# Covering a Greasy Groove: Notes on a Nanobody Interface

## The surface to be covered

The binder covered a largely oily surface, built from strands, loops and a helix, with a few polar and acidic groups along one edge. It belonged to an FAD binding domain-containing protein from Eubacteriales, and the sequence used may be one domain of it. The binder was a nanobody, a single antibody domain that reaches its target mainly through three loops. Every structure here was modeled and every verdict computed from the predicted interface; no affinity was measured, so whether any design really binds is unknown.

Target sequence: MLTIKNYARPETVEEALSLLRAKKSNVALGGMLWLKLQSKTVDTAVDLSGLGLDAIEETDGGWRIGAMVSLRQLETHEGLAAFTGGAMAESVKHIVGVQLRNLATIGGSVFGRFGFSDPLTLLLALDAKVELAEAGRMSLEEFAASSIRKDILTHIFIPGGKVEAVYLSQRNSATDFPVLTCAVVRREGKVACAVGARPARAARFDDEAGLLAKGVNEESAAAFAGDVARRAVFGSNTRGSAEYRREVCRALVSRAALKLEEK

Starting nanobody: EVQLVESGGGLVQPGGSLRLSCAASGGAFALSMMGWFRQAPGKEREFVAAILTLTGKTAYADSVKGRFTISADNSKNTAYLQMNSLKPEDTAVYYCAKIRNFYDYDWGQGTLVTVSS

Co-folded model of the target and the binder:
Amino acid sequence: MLTIKNYARPETVEEALSLLRAKKSNVALGGMLWLKLQSKTVDTAVDLSGLGLDAIEETDGGWRIGAMVSLRQLETHEGLAAFTGGAMAESVKHIVGVQLRNLATIGGSVFGRFGFSDPLTLLLALDAKVELAEAGRMSLEEFAASSIRKDILTHIFIPGGKVEAVYLSQRNSATDFPVLTCAVVRREGKVACAVGARPARAARFDDEAGLLAKGVNEESAAAFAGDVARRAVFGSNTRGSAEYRREVCRALVSRAALKLEEK
Amino acid sequence: EVQLVESGGGLVQPGGSLRLSCAASGGAFALSMMGWFRQAPGKEREFVAAILTLTGKTAYADSVKGRFTISADNSKNTAYLQMNSLKPEDTAVYYCAKIRNFYDYDWGQGTLVTVSS
């Protein structure tokens, strides 16, 4: 049985971090909660909603997204839609229903580093950075690989400039977790790919061999997809075998690369 | 393991009110998102309302906003749906749900609400 002794809603990040770290059993509330705890006592639940972290801002270097920004805000943001060619909206629109996306936050999705996180996959391919209250600024790739737990994600940064982005997923049904997630992003001729729901968390796979450097066509897209599928590690669960996921990866990465040419 | 038991459904005239209850057992109620969904005959199950039980933050379908109010009582592990100004279009089986993550729901067995003259 989960037991919660205290609730706090601090007004500063410093206060929130202090409360979070005061006891090992303290947790942060960043919108929707994902708890698999049947016999845990939480001393203090620290509500992050009072910290002013709910804005999306265009900056000189790109985009600054507060961790308490809802998935619905991201889905409907016109500037991010134009910037990502609709990929941002595509990465969140299959997550719960429209009204429930108003309660879920990007910070909750990213900080959890869940295998099923659709936005994590896209943000990795976009070369996003994160800001943590204690650990400071780092790449999302570095954060996703880390074991950081007792910190507060405050912001996500997406580098600006011209990008071409595609997000695709495979799902057994509209109401299920993804079998595989895929994002392909081109920046000034360089292509990055991220693949998630493997079922492990998303990881980044750049076109290091330059397979797409001379242009994207059926042959080069298939070669790049094959390279990504070879490098990525897949597992099995009830949603799909490792072998099936590798086949899906080849198909989705190839399709996403070809979509870069469609504009 | 988690059990959700809905109650409070019934027959009501247009413009009337009902209060639905969802008692939760076998799992954590606090730190949960609790929701109400409904399914009319021949239609897909649709979202009605949700609440974050600890913070009290809510979300509503446009079709019920202003008429329905979701609430939670953490001491009783119970979520409520106050339905006012009921319309024939509100006729459906109403299901309580515990939403553990974006795609993982525990469902109740449902309670029938009929709004008719």

Numbering is sequential along each chain. In the starting model, the binder's first loop laid Ala28, Leu31 and Met33 against target residues including Leu2, Leu29, Met32 and Leu103. In its second loop, Leu52 met target Gly31, Leu54 met Tyr7 and Leu29, and Lys57 and Ala59 lay along Leu103. Framework Phe47 covered Gln99 and Leu100. In the third loop, Ile99 met Leu100, Phe102 sat among Met32, Ile95, Val96 and Ala104, and Tyr103 reached Phe116, Asp176 and Phe177 while hydrogen bonding to Asp118. This design was the first baseline.

## The first loop on its oily patch

The first mutant combined leucine 31 to tyrosine, arginine 100 to methionine and aspartate 104 to glutamate. Binder Leu31 had nestled among target Leu2, Ile4, Leu29, Leu33 and Leu35, while Arg100 grazed Leu33 and Asp104 grazed Phe177. The binder with these three mutations should bind the target less avidly than the baseline, by prediction, so the starting design stayed in place. The mutant's placement was too uncertain to read new contacts. Tyrosine's larger, partly polar side chain may have suited the leucine patch poorly, but the three effects could not be separated.

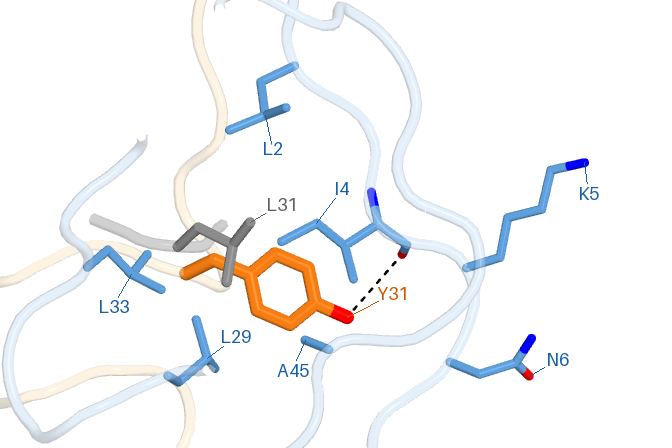
Leucine 31 to tyrosine, with the old side chain in gray, the new one in orange and target residues including Leu2, Ile4, Leu29 and Leu33 in blue. The close-ups each come from a single predicted structure, whose polar contacts are dashed; the discussion ignores those that don't recur across predictions.

The second mutant carried leucine 31 to glutamate, methionine 33 to threonine and alanine 59 to valine. Leu31 had the contacts just described; Met33 covered target Met32 and Leu103, and Ala59 lay on Gln99 and Leu103. Modeling suggested that, upon this triple change, the binder lost affinity for the target. The baseline was unchanged, and again no reliable contacts emerged. A likely contributor was glutamate's negative charge, which is costly to bury among oily side chains.

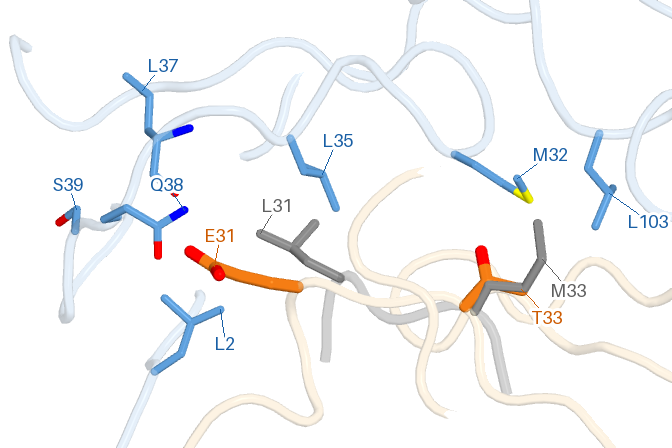
Leucine 31 to glutamate and methionine 33 to threonine, near target Leu2, Met32, Leu35 and Leu103.

## Position 59 and the base of the third loop

Next came a single mutation, alanine 59 to leucine. The small alanine, at the end of the second loop, had rested against target Gln99 and Leu103. If I had to sum up the predicted effect of alanine 59 to leucine on binding in a word, it'd be worse. The starting design remained the baseline. The model could not settle the mutant's position, and the contacts did not explain why a larger oily side chain should cost affinity here.

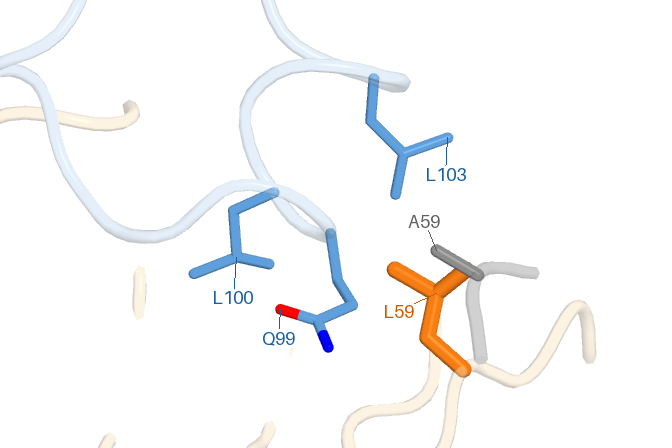
Alanine 59 to leucine, near target Gln99, Leu100 and Leu103.

The fourth mutant changed tyrosine 105 to threonine. This third-loop tyrosine had only light contact with target Val96 and Leu100. The binder with threonine 105 should bind the target less avidly than the baseline, according to the model, and the mutation was dropped. The new side chain's surroundings could not be assigned with confidence. Threonine lacks an aromatic ring, so a loss of broad, flat surface was a reasonable suspect.

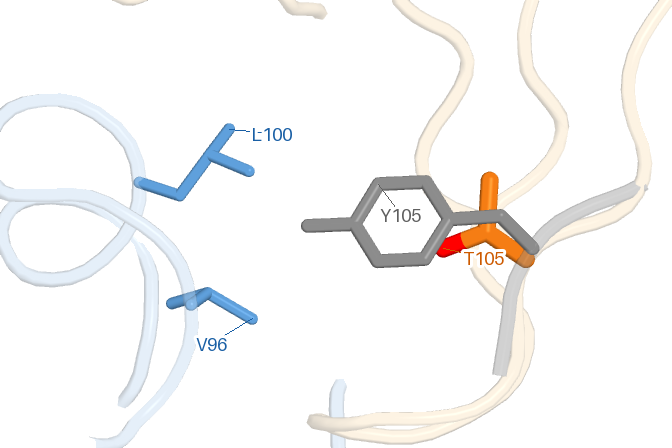
Tyrosine 105 to threonine, near target Val96 and Leu100.

## The first and second loops together

The fifth mutant joined leucine 31 to alanine, leucine 52 to isoleucine and alanine 59 to glutamate. Leu31 had filled the leucine patch, Leu52 had rested on target Gly31, and Ala59 had touched Gln99 and Leu103. Modeling suggested that, with all three, the binder retained its affinity for the target; with no gain, the starting design stayed the baseline. Ala31 kept only Ile4, and Ile52 moved to Leu103. Glu59 covered Gln99, Asn102 and Leu103 and hydrogen bonded to Asn102. These new contacts may have offset those lost at position 31.

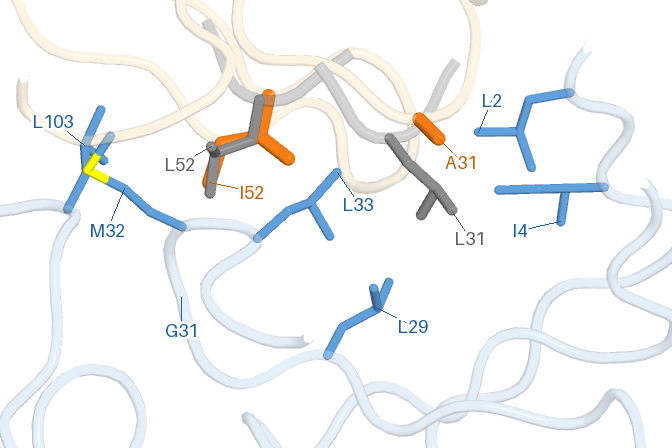
Leucine 31 to alanine and leucine 52 to isoleucine, near target Leu2, Ile4, Leu29, Gly31 and Leu103.

The sixth mutant paired leucine 31 to asparagine with the same leucine 52 to isoleucine, leaving Ala59 alone. The old leucines had the contacts given above. If I had to sum up the pair's predicted effect in a word, it'd be worse, and the baseline held. The model offered no dependable contacts. Asparagine's polar group probably sat poorly in an oily patch, though position 59 also differed from the previous mutant, so the comparison was not clean.

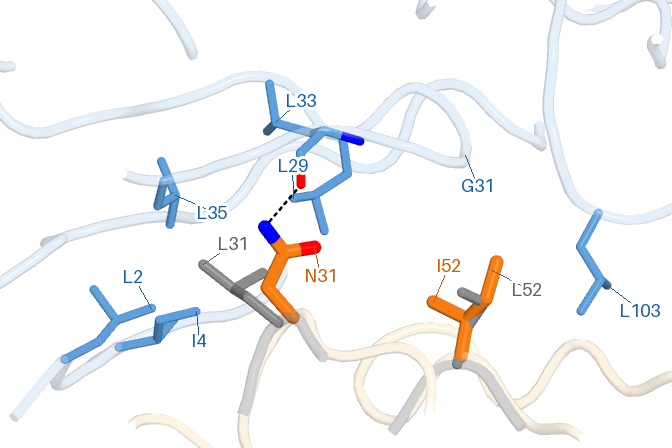
Leucine 31 to asparagine and leucine 52 to isoleucine, near target Leu2, Ile4, Leu29, Gly31 and Leu103.

## The tip of the third loop

The seventh mutant combined threonine 55 to serine, isoleucine 99 to valine and asparagine 101 to tryptophan. Thr55 had brushed target Tyr7, Leu29 and Asp47; Ile99 had covered Leu100; Asn101 had skimmed Phe116 and Phe177. The binder with this trio should bind the target more avidly than the baseline, the model predicted, so all three mutations were carried forward. Trp101 now lay against Leu33, Trp34, Phe114 and Phe116. Ser55 and Val99 made only light contacts, and Phe102 exchanged Val96 for Ser109. A large aromatic ring among oily and aromatic neighbors was the plainest explanation, but the trio had been tested only together.

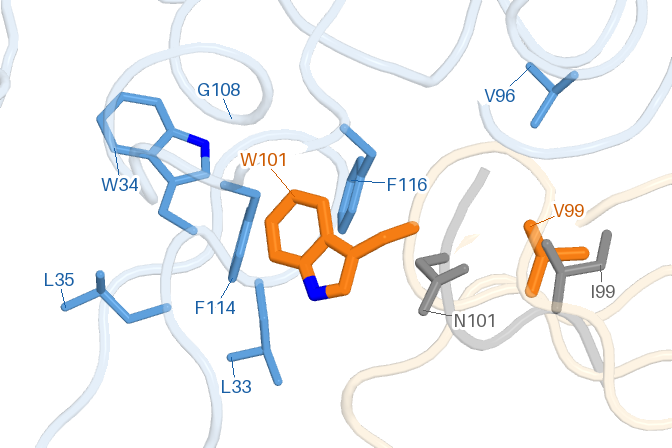
Asparagine 101 to tryptophan and isoleucine 99 to valine, near target Leu33, Trp34, Val96, Phe114 and Phe116.

On this new baseline, the eighth mutant brought alanine 50 to methionine, leucine 52 to methionine and phenylalanine 102 to isoleucine. Ala50 had grazed target Leu100 and Leu103, Leu52 had covered Gly31 and Leu103, and Phe102 had met Ile95, Ser109 and Phe116. Modeling suggested that, upon these changes, the binder lost much of its affinity for the target. The baseline stayed, and the mutant's contacts were unresolved. Losing the aromatic ring at 102 may have hurt, but the methionines could equally have been to blame.

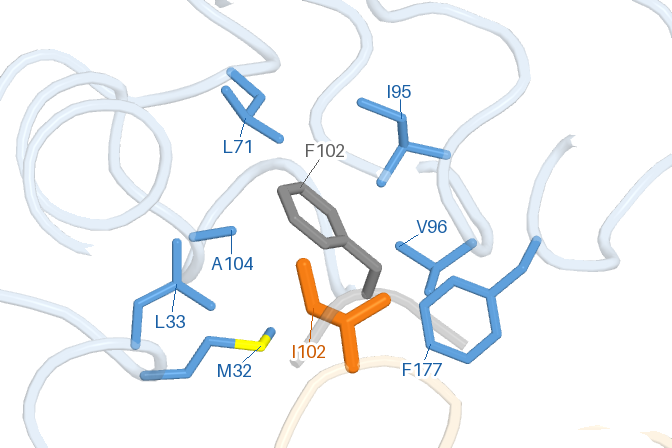
Phenylalanine 102 to isoleucine, near target Met32, Leu71, Ile95, Val96 and Phe177.

The ninth mutant changed tyrosine 103 to phenylalanine, removing a single hydroxyl group. Tyr103 had lain against target His94, Ile95, Asp176 and Phe177. If I had to sum up tyrosine 103 to phenylalanine in a word, it'd be worse, at least as predicted, and the tyrosine was kept. Phe103 still covered Ile95, Asp176 and Phe177, trading His94 for Thr175. With the ring preserved, the missing polar hydroxyl was the likely cause.

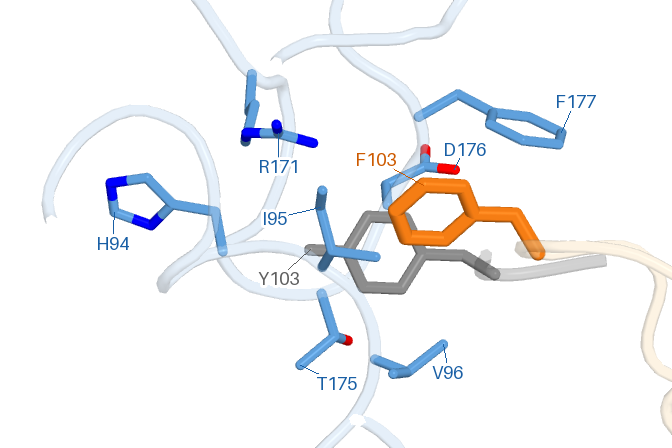
Tyrosine 103 to phenylalanine, near target His94, Ile95, Thr175, Asp176 and Phe177.

## The outer edge of the first two loops

The tenth mutant paired alanine 28 to serine with leucine 31 to arginine. Ala28 had lightly touched target Leu2 and Leu37, and Leu31 had packed among Leu2, Ile4, Leu33 and Leu37. The binder with both mutations should bind the target far less avidly than the baseline, by the model's estimate, so neither was kept. No trustworthy arrangement emerged. Arginine's positive charge was a poor match for these oily neighbors, although serine 28 was never tested separately.

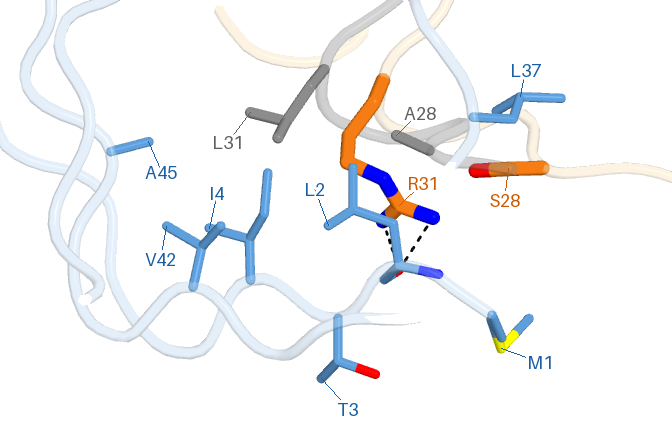
Leucine 31 to arginine and alanine 28 to serine, near target Leu2, Ile4 and Leu37.

The eleventh mutant put threonine back at position 55 in place of serine, leaving Val99 and Trp101 intact. Ser55 had only brushed target Tyr7 and Asp47. Modeling suggested that, upon serine 55 to threonine, the binder lost affinity for the target, and serine stayed in the baseline. This isolated a preference for serine in that setting. The contacts were too uncertain to explain it; threonine's extra bulk was one possibility.

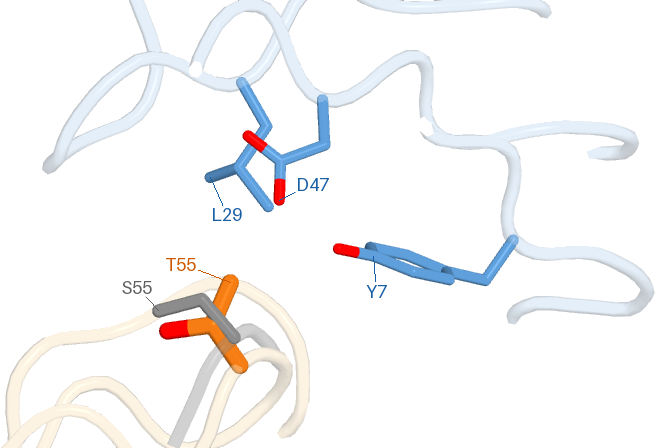
Serine 55 to threonine, near target Tyr7, Leu29 and Asp47.

The twelfth mutant carried leucine 52 to arginine and leucine 54 to alanine. Leu52 had covered target Gly31 and Leu103; Leu54 had covered Tyr7 and Leu29. If I had to sum up the pair's predicted effect in a word, it'd be worse, and by a wide margin. The baseline was retained, with no secure contacts for the mutant. The pair replaced one oily side chain with a charged one and shrank another, which probably weakened the greasy contact, though the shares were unknown.

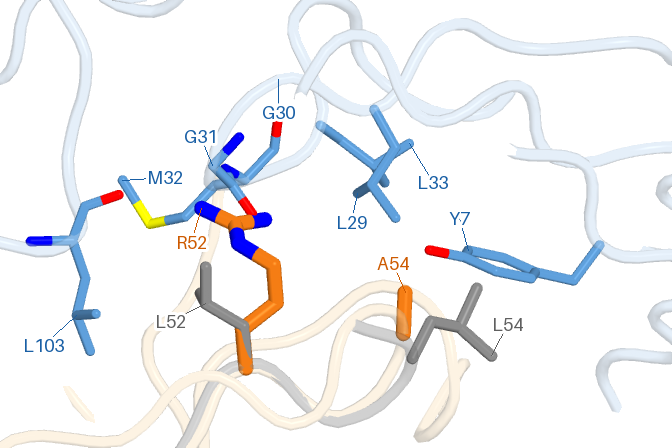
Leucine 52 to arginine and leucine 54 to alanine, laid onto the earlier design's pose, near target Tyr7, Leu29, Gly31 and Leu103.

## The first and third loops

The thirteenth mutant joined leucine 31 to glycine with phenylalanine 102 to proline. Leu31 had sat among target Leu2, Ile4, Leu33 and Leu37, and Phe102 had touched Ile95, Ser109 and Phe116. The binder with both mutations should bind the target far more avidly than the baseline, the model predicted, and both were carried forward. Gly31 merely skimmed Ile4 and Met32. Pro102 covered Phe116 and Phe177, and its backbone hydrogen bonded to the backbone of Val96. Trp101 left Phe114 and Phe116 for Met32, Leu71 and Ile95, while Leu54 lost Tyr7. The rearranged third loop may have given a better fit, but the pair was not separated.

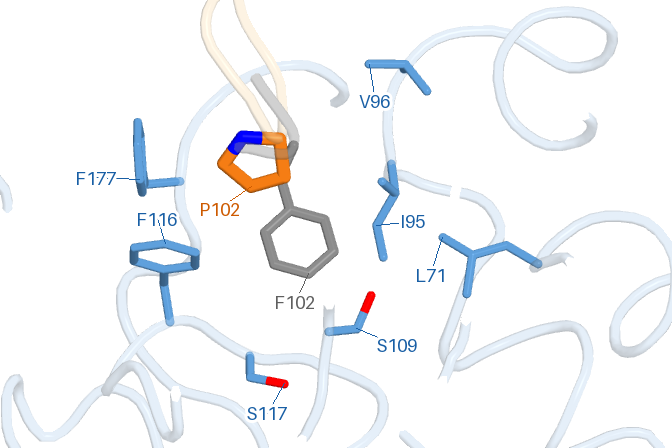
Phenylalanine 102 to proline, near target Leu71, Ile95, Val96, Ser109, Phe116 and Phe177.

The fourteenth mutant changed aspartate 104 to phenylalanine. In the current baseline, Asp104 had no steady contact with the target. Modeling suggested that, upon this mutation, the binder gained affinity for the target, and Phe104 joined the baseline. It settled against Thr175, Asp176 and Phe177. An added aromatic surface beside Phe177 was the likely benefit.

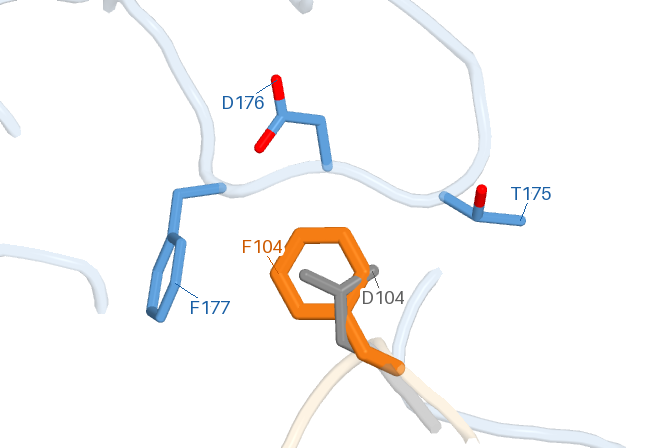
Aspartate 104 to phenylalanine, near target Thr175, Asp176 and Phe177.

## The second loop and the third loop's edge

The fifteenth mutant changed leucine 54 to histidine. Leu54 had lain on target Ile4 and Leu29. If I had to sum up leucine 54 to histidine in a word, it'd be worse, on the model's reckoning, so leucine stayed. His54 met Ile4 and Tyr7 but lost Leu29, while binder Ala30 gained Ile4. Histidine is more polar than leucine, which probably made it a weaker partner for this oily spot.

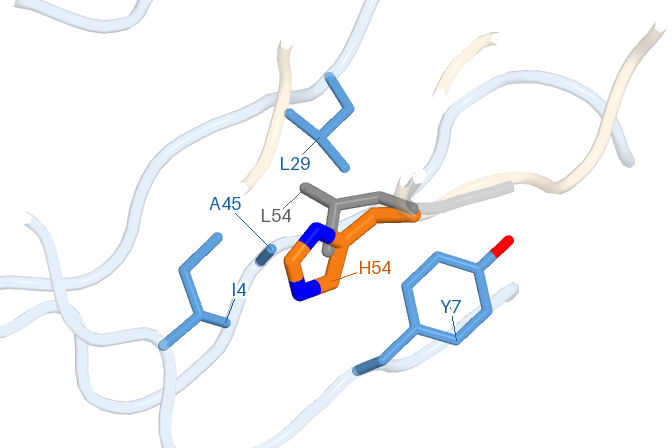
Leucine 54 to histidine, near target Ile4, Tyr7 and Leu29.

The sixteenth mutant combined alanine 59 to leucine with phenylalanine 104 to glycine. Ala59 had touched target Leu103, and Phe104 had covered Thr175, Asp176 and Phe177. The binder with both mutations should bind the target more avidly than the baseline, again by prediction, and both were kept. Leu59 covered Gln99, Asn102 and Leu103; Gly104 just brushed Thr175; and Tyr103 gained Phe116. Leucine's larger oily surface may have helped, but the pair did not show which mutation mattered.

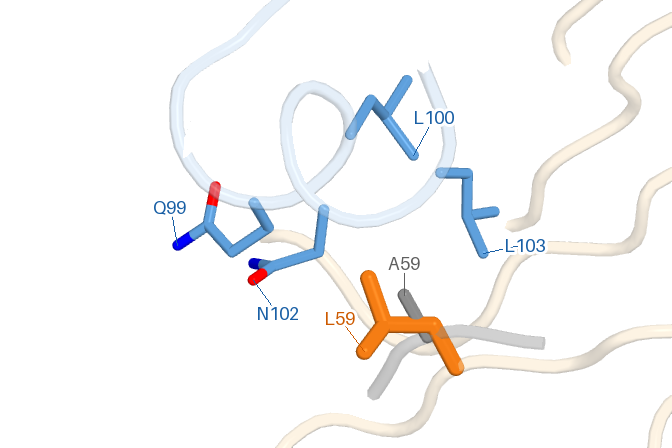
Alanine 59 to leucine, near target Gln99, Leu100, Asn102 and Leu103.

## The complete interface

That sixteenth mutant was the overall best, and it was predicted to bind far better than the starting design.

Final nanobody: EVQLVESGGGLVQPGGSLRLSCAASGGAFAGSMMGWFRQAPGKEREFVAAILTLSGKTLYADSVKGRFTISADNSKNTAYLQMNSLKPEDTAVYYCAKVRWPYGYDWGQGTLVTVSS

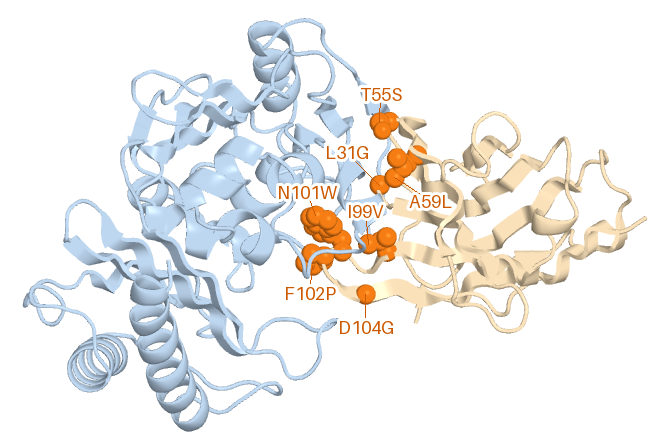
The whole final complex, with the target in pale blue, the binder in pale orange and the side chains that differ from the start as orange spheres.

## What this target wants from a binder

The predictions favored a third loop that supplied most of the grip. Trp101 covered target Met32, Ile95, Val96 and Ala104 in the final model, and Pro102 held Val96 through the backbone; both arrived in favorable combinations, so their separate worth was unproven. Tyr103 needed both its ring and its hydroxyl: it hydrogen bonded to Asp118 and to the backbone of Phe116. Tyr105 also favored tyrosine over threonine, and finally hydrogen bonded to the backbone of Gly97.

In the second loop, the predictions favored leucine over histidine at 54 and serine over threonine at 55. Leucine at 52 was never improved upon, though its replacements always came with other changes. Position 59 depended on context: leucine hurt alone in the starting design, yet belonged to a favorable pair later. At 104, phenylalanine beat aspartate, and glycine succeeded alongside Leu59, so an acid there was not needed.

Position 31 called for restraint. Glycine and alanine appeared in combinations that gained or held affinity, whereas tyrosine, asparagine, glutamate and arginine appeared only in losing ones. The predictions therefore favored avoiding bulky polar or charged side chains there, and keeping oily ones at 52 and 54, with the caution that most of this evidence came from mutations made together.